Interviewer: The starting design is a 73-residue minibinder: SSRAELEARLAAIVARVREIARERGHSQDAVTSVEMNAFGLEDADDPEEAIRRLLDVVREVLGVDLRAEFGVN

Its target is a DUF1827 domain-containing protein from Ligilactobacillus, possibly just one domain: MIQRELIASPVHFIKVYTLGNSKVVYKKKHDFSEIVISNKIRPITQKEIDFVKTKLLADKAADATVTAQGNLVEINLEN

A model of the two together, with the target as the first chain:
Amino acid sequence: MIQRELIASPVHFIKVYTLGNSKVVYKKKHDFSEIVISNKIRPITQKEIDFVKTKLLADKAADATVTAQGNLVEINLEN
Amino acid sequence: SSRAELEARLAAIVARVREIARERGHSQDAVTSVEMNAFGLEDADDPEEAIRRLLDVVREVLGVDLRAEFGVN
């Protein structure tokens, strides 16, 4: 098993946005983009998912994989 | 309705922010931050507070005070 810290994957950026009572963390690395939407008190809505995906990934939004687990949603895009 | 009016007012502020960002060369990240805040405020219980809060974000992110332009104290 190769440990992640031994494989250099430079982080292009990590950005945090406020979306009402939800938090959006957008992390972009060399090989992939990860967006996490979270809320402490309620499930993430489809409206929130669609807005964030389109706003941050634009024309590549259709290629992203969405994993929703109630109060937390992950949106992943391989480069 | 008051929801539709709030959405229109938030959209007007975002449109103005996009214009300012083009003119002054602000980063797309600054504009995106305003857009995210505006989207989250569409369902606010207090429309005037929502507008004030968005204009505070604009000042923090862009260094621009739009309160007079949008009629807010």
């Amino acid at each position: 098993m190769i440990q992640r810290e031994l494989i250099a994957s430079p982080v292009h950026f990590i950005k945090v946005y406020t979306l009402g009572n939800s938090k959006v963390v957008y992390k972009k690395k060399h090989d992939f983009s990860e967006i996490v939407i979270s809320n402490k008190i309620r499930p993430i809505t489809q409206k929130e998912i669609d807005f964030v995906k389109t706003k941050l990934l634009a024309d590549k939004a259709a290629d992203a994989t969405v994993t929703a687990q109630g109060n937390l949603v992950e949106i992943n895009l391989e480069n | 309705s008051s929801r539709a009016e709030l959405e229109a007012r938030l959209a007007a502020i975002v449109a103005r922010v996009r214009e300012i960002a083009r003119e002054r060369g602000h980063s797309q990240d600054a504009v995106t931050s305003v857009e995210m805040n505006a989207f989250g405020l569409e369902d606010a219980d207090d429309p005037e507070e929502a507008i004030r809060r968005l204009l505070d974000v604009v000042r923090e992110v862009l260094g621009v005070d739009l309160r007079a332009e949008f009629g807010v104290n």

How does the binder sit?

Designer: It leans on its second helix. In the middle, Met36 nestles among the target's strand residues Tyr17 and Leu19 and helix residues Phe51, Val52, Lys55 and Leu56. Around it, acidic binder side chains pair with target lysines. Every structure and binding outcome here comes from computation rather than measurement.

Interviewer: Binder Asp29 makes a salt bridge with target Lys15 and a hydrogen bond to Tyr17. What does D29P do?

Designer: It is predicted to be severely damaging, and no reliable pose emerges. Proline cannot make either interaction and may also distort the helix.

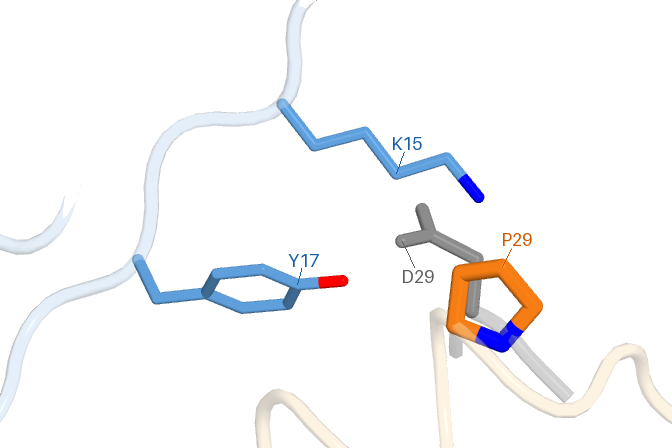
D29P beside target Lys15 and Tyr17, with the old side chain gray, the new one orange and target residues blue. Each close-up shows one of several predicted models, with close polar atoms joined by dashes; some don't hold up in repeat predictions, and the text doesn't count them.

Interviewer: What about D29Y+F39V? Besides Asp29, it replaces Phe39, which rests against target Leu19, Lys47, Glu48 and Phe51.

Designer: Predicted affinity is lower. Tyr29 lies against target Lys15 and Tyr17 and hydrogen-bonds to the Val16 backbone, but Val39 reaches only Leu19 and Phe51. Binder Ser33 and Met36 also lose contacts. The smaller valine may be responsible, though the edits are not separated.

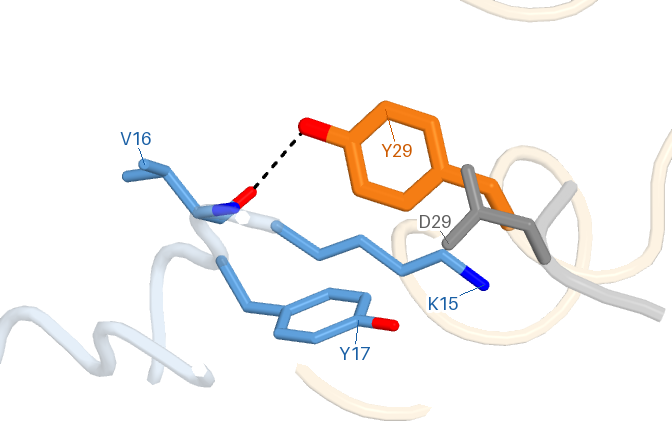
D29Y with target Lys15, Val16 and Tyr17.

Interviewer: E35I+M36W changes Glu35, which forms a salt bridge with target Lys55, and the central methionine. How does it fare?

Designer: It comes out far behind in the prediction, without a dependable pose. Tryptophan may be too bulky, and isoleucine gives up the charge pairing; either could contribute.

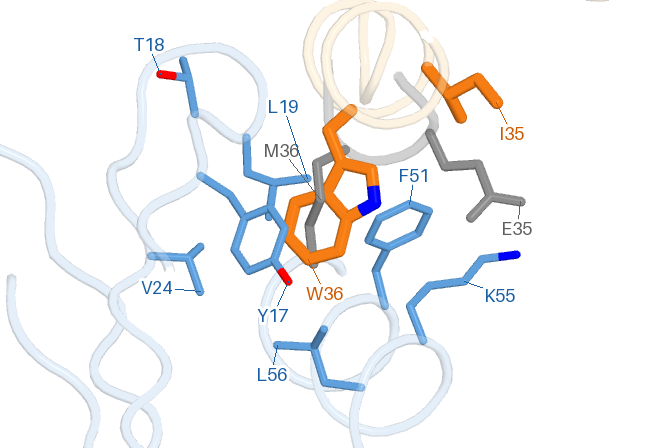
E35I+M36W amid target Tyr17, Leu19, Phe51, Lys55 and Leu56.

Interviewer: Binder Thr32 and Ser33 both touch target Tyr17. What happens with T32D+S33E?

Designer: The pair is expected to reduce affinity sharply. Asp32 forms a salt bridge with target Lys55 instead, and Glu33 finds no lasting partner. The new charge pair probably cannot make up for leaving the Tyr17 ring less covered.

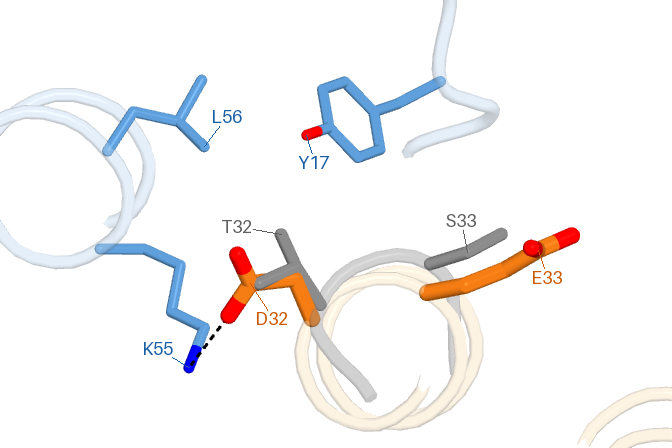
T32D+S33E near target Tyr17, Lys55 and Leu56.

Interviewer: And M36V+F39Y, at the two positions sharing target Leu19 and Phe51?

Designer: That design is predicted to bind much worse. Val36 retains target Tyr17, Leu19 and Phe51 but misses Val52, Lys55 and Leu56, while Tyr39 loses Glu48. Valine seems too short to span the site.

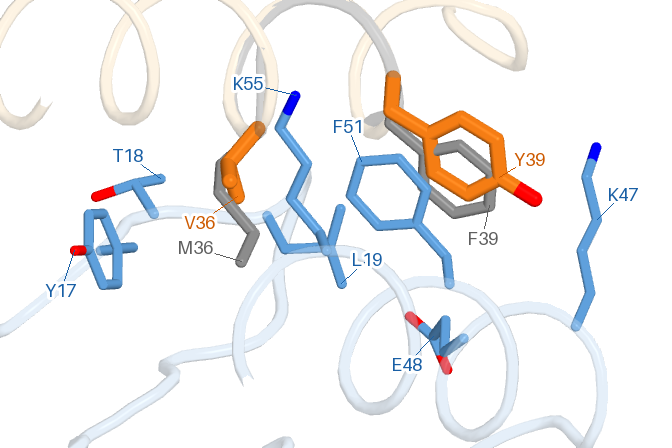
M36V+F39Y facing target Tyr17, Leu19, Lys47, Glu48, Phe51 and Lys55.

Interviewer: What does F39Y do alone, adding a hydroxyl to the ring beside target Lys47 and Glu48?

Designer: It comes out behind in the prediction. Tyr39 keeps target Leu19, Lys47 and Phe51 but again loses Glu48, perhaps because the hydroxyl shifts the ring. The drop is smaller than with M36V included, suggesting that valine carries its own cost.

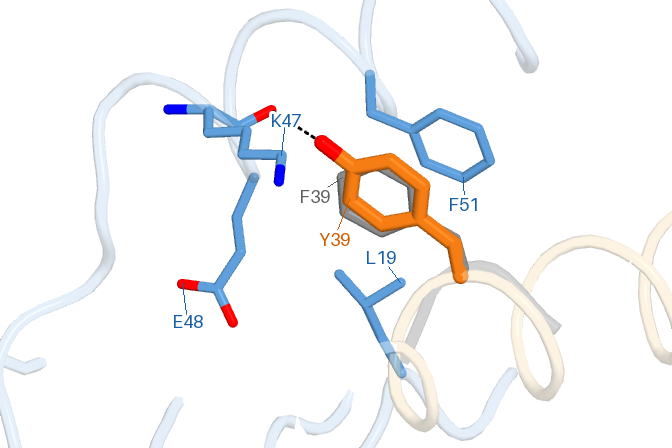
F39Y against target Leu19, Lys47, Glu48 and Phe51.

Interviewer: M36L puts another hydrophobic residue where methionine spans the target's strand and helix. What is the result?

Designer: It is predicted to be damaging, so the starting design remains the running best. Like valine, leucine touches only target Tyr17, Leu19 and Phe51. Methionine's longer, unbranched chain probably reaches where branched ones cannot.

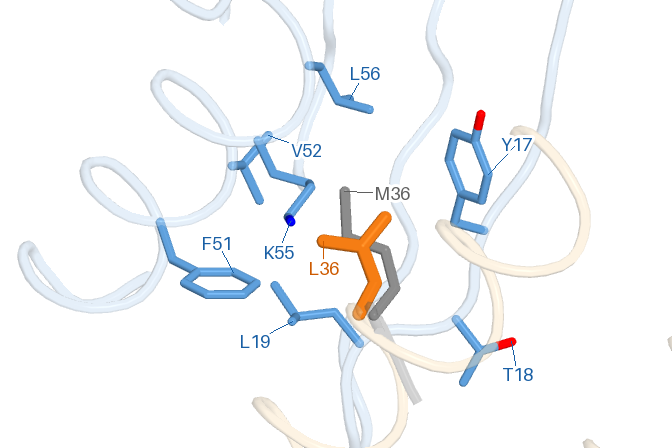
M36L among target Tyr17, Leu19, Phe51, Val52, Lys55 and Leu56.

Interviewer: D29Y+S33I replaces the aspartate paired with target Lys15 and the serine on Tyr17. How does that compare?

Designer: Predicted affinity is higher, and both edits enter the running best. Tyr29 lies along target Lys15 and Tyr17 and hydrogen-bonds to the Val16 backbone, while Ile33 rests on Tyr17. More nonpolar cover and the backbone bond plausibly outweigh the lost salt bridge, although neither edit can take sole credit.

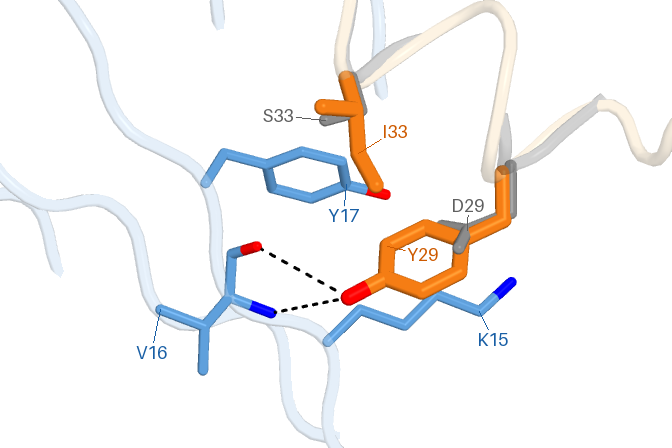
D29Y+S33I along target Lys15, Val16 and Tyr17.

Interviewer: Y29W+G40K alters that tyrosine and Gly40, which only grazes target Leu19 and Gly20. What follows?

Designer: The design falls far behind in the prediction and has no trustworthy placement. Both residues grow, so crowding is possible, but there are no contacts to confirm it.

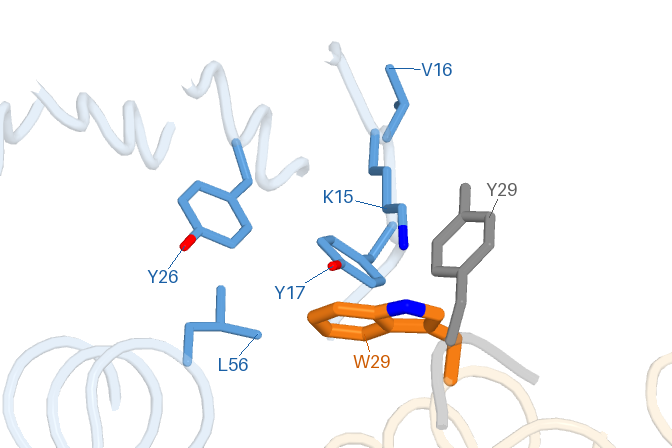
Y29W with target Lys15, Val16, Tyr17, Tyr26 and Leu56.

Interviewer: How about R18W+G40S? It changes the same glycine, plus Arg18 in the first helix, whose positive charge lies near target Lys55.

Designer: Predicted affinity is much lower. Trp18 makes no persistent contact, Ser40 hydrogen-bonds to the target's Gly20 backbone, and Met36 slips off target Val52 and Lys55. Position 40 may have little room for a side chain, but the contacts leave the cause unclear.

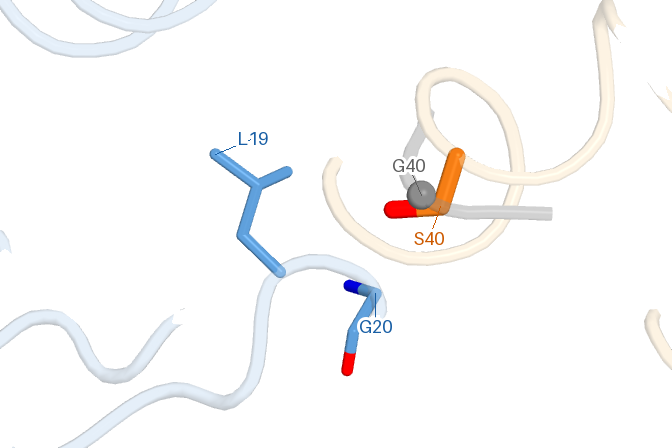
G40S next to target Leu19 and Gly20.

Interviewer: And Y29W alone, replacing the tyrosine that engages target Lys15, Val16 and Tyr17?

Designer: It is expected to reduce affinity greatly. Tryptophan still touches Lys15 and Tyr17, but the bond to Val16 disappears, and binder Met36 loses target Lys55. An aromatic ring seems insufficient; tyrosine's hydroxyl and shape probably matter.

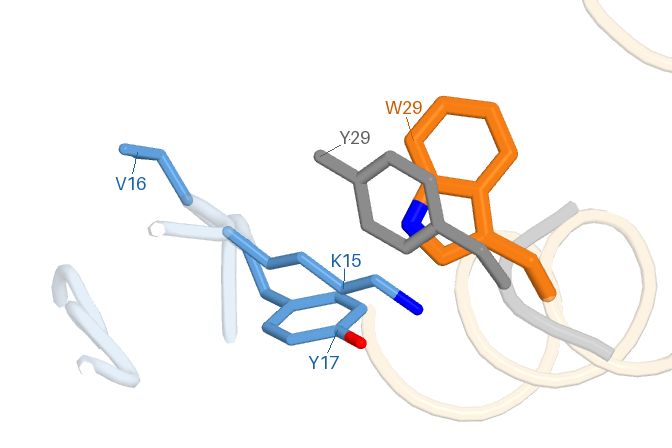
Y29W beside target Lys15, Val16 and Tyr17.

Interviewer: Y29Q+M36V swaps both that strand-bound tyrosine and the methionine in the hydrophobic center. Where does it land?

Designer: Far behind in the prediction, with no convincing pose. Losing the ring while shortening the central side chain probably removes too much packing.

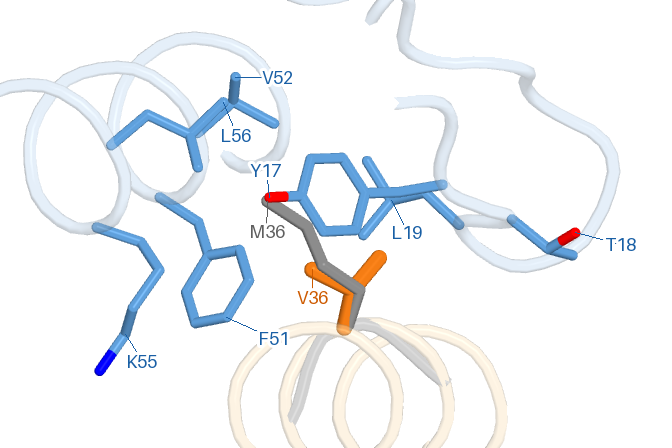
M36V laid onto the earlier design's pose, with target Tyr17, Leu19, Phe51, Val52, Lys55 and Leu56.

Interviewer: What of Y29M+N37Q? Tyr29 bonds to target Val16, while Asn37 just brushes Thr18.

Designer: Together they are predicted to be very damaging. Met29 holds only target Lys15, losing Val16 and Tyr17, while Gln37 settles against Thr18. The losses at position 29 look the likelier cause.

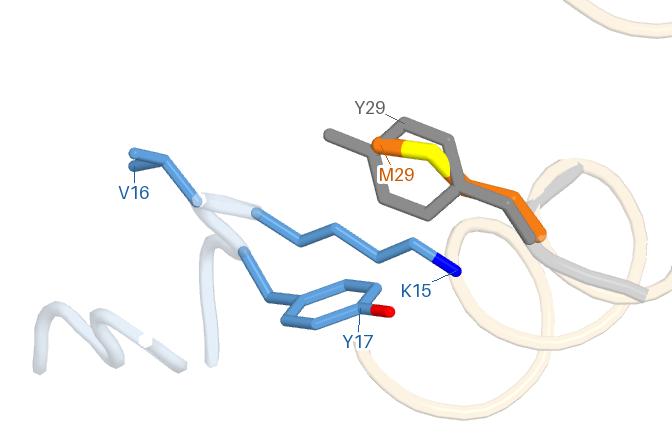
Y29M near target Lys15, Val16 and Tyr17.

Interviewer: F39Y+E42R changes the ring on target Leu19, Lys47, Glu48 and Phe51, and reverses the charge of Glu42, the salt-bridge partner of Lys47. What does the prediction say?

Designer: The pair is expected to enhance affinity and joins the running best. Tyr39 touches only target Leu19 and Phe51, Arg42 has no stable partner, and Met36 loses target Leu19, so the contacts do not explain the gain. Since F39Y alone comes out behind on the starting design, Arg42 or the changed surroundings may be responsible.

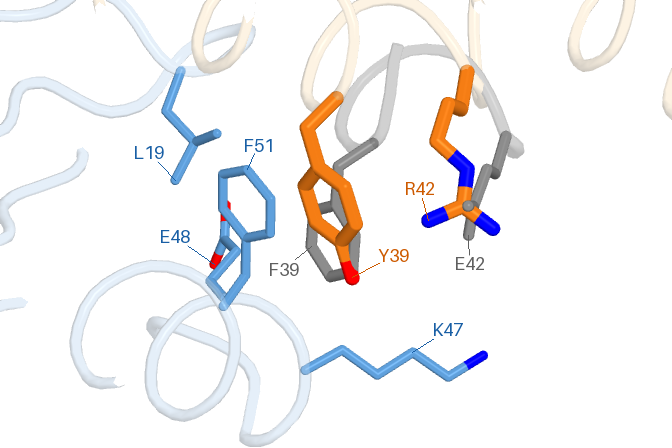
F39Y+E42R with target Leu19, Lys47, Glu48 and Phe51.

Interviewer: E35Q neutralizes the glutamate paired with target Lys55. What is the effect?

Designer: The design is predicted to bind worse. Glutamine still touches Lys55 but forms no salt bridge. With the shape nearly unchanged, the charge is probably what counts.

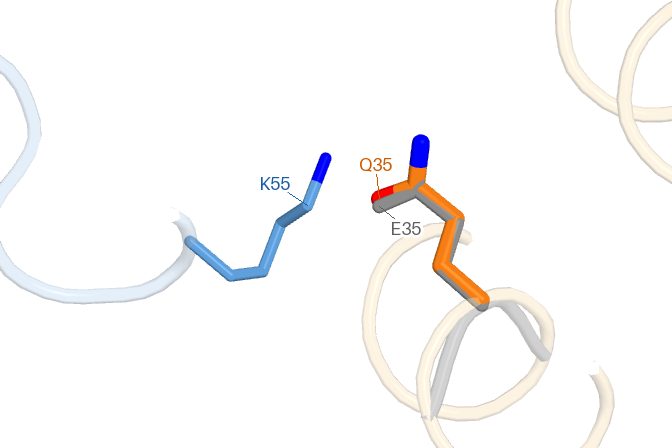
E35Q opposite target Lys55.

Interviewer: Binder Ile33 covers target Tyr17, and Tyr39 meets Leu19 and Phe51. How does I33P+Y39H do?

Designer: Predicted affinity is far lower, and the pose is uncertain. Proline probably disrupts the binding helix, and histidine offers a smaller, more polar ring.

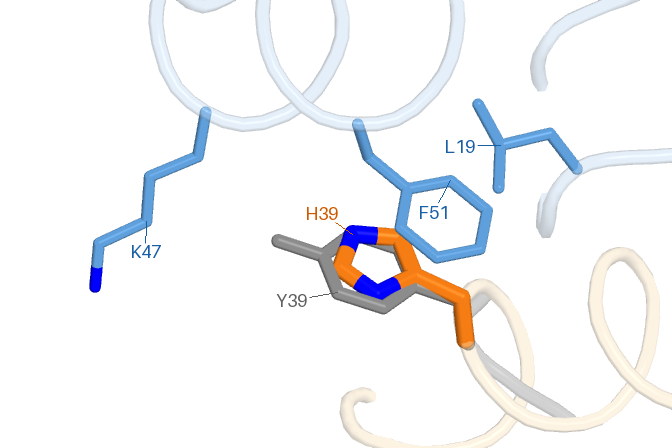
Y39H by target Leu19, Lys47 and Phe51.

Interviewer: What about N37Q by itself, lengthening the asparagine that skims target Thr18?

Designer: It is predicted to be advantageous and is kept. Gln37 rests against Thr18, their backbones share a hydrogen bond, and it also bonds to the target's Gly20 backbone. Met36 regains target Leu19 while losing Val52 and Lys55. The extra reach probably helps secure the strand edge, which also points to Y29M as the liability in Y29M+N37Q.

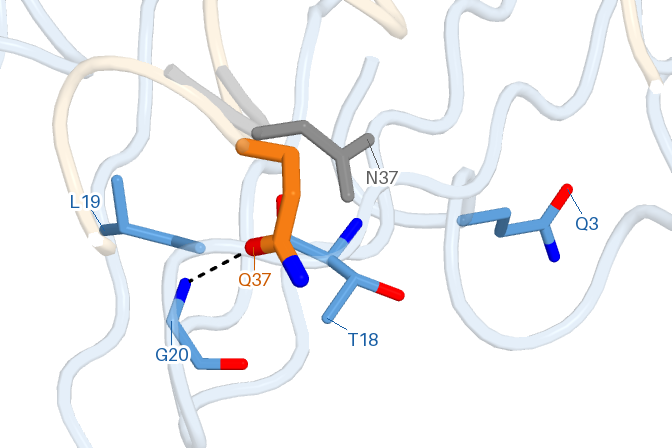
N37Q with target Gln3, Thr18, Leu19 and Gly20.

Interviewer: Which design is best overall?

Designer: The one carrying D29Y+S33I+N37Q+F39Y+E42R. It is predicted to bind far better than the start, with a confidently modelled interface: SSRAELEARLAAIVARVREIARERGHSQYAVTIVEMQAYGLRDADDPEEAIRRLLDVVREVLGVDLRAEFGVN

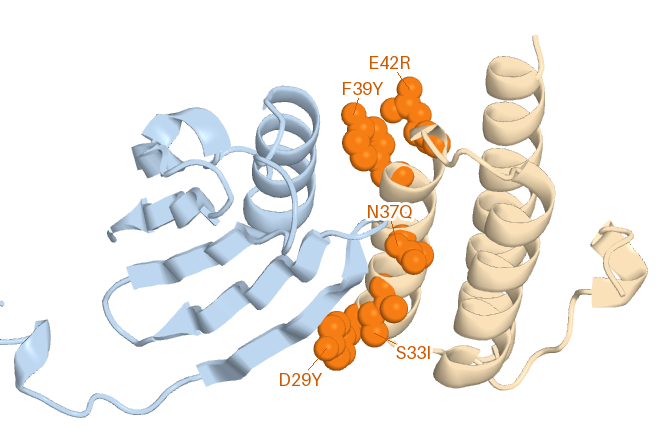
The whole final complex, with the target pale blue, the binder pale orange and side chains that differ from the start as orange spheres.

Interviewer: So what does this target want from a binder?

Designer: The predictions favor a helix with a hydrophobic center and hydrogen bonds to the target's backbone on either side. Flexible Met36 fits among target Tyr17, Leu19, Phe51 and Leu56, while uncharged Thr32 and Ile33 cover Tyr17. Tyr29 bonds to target Val16, Gln37 to Thr18 and Gly20, and acidic Glu35 pairs with Lys55. Position 39 seems to prefer a six-membered aromatic ring against target Leu19 and Phe51, with tyrosine coming out ahead only alongside Arg42. The starting salt bridges to target Lys15 and Lys47 appear dispensable.

They disfavor proline in this helix, tryptophan or methionine at 29, acids at 32 and 33 together, a neutralized 35 and branched residues at 36. Glycine is the cautious choice at 40, though its replacements appear only alongside other edits.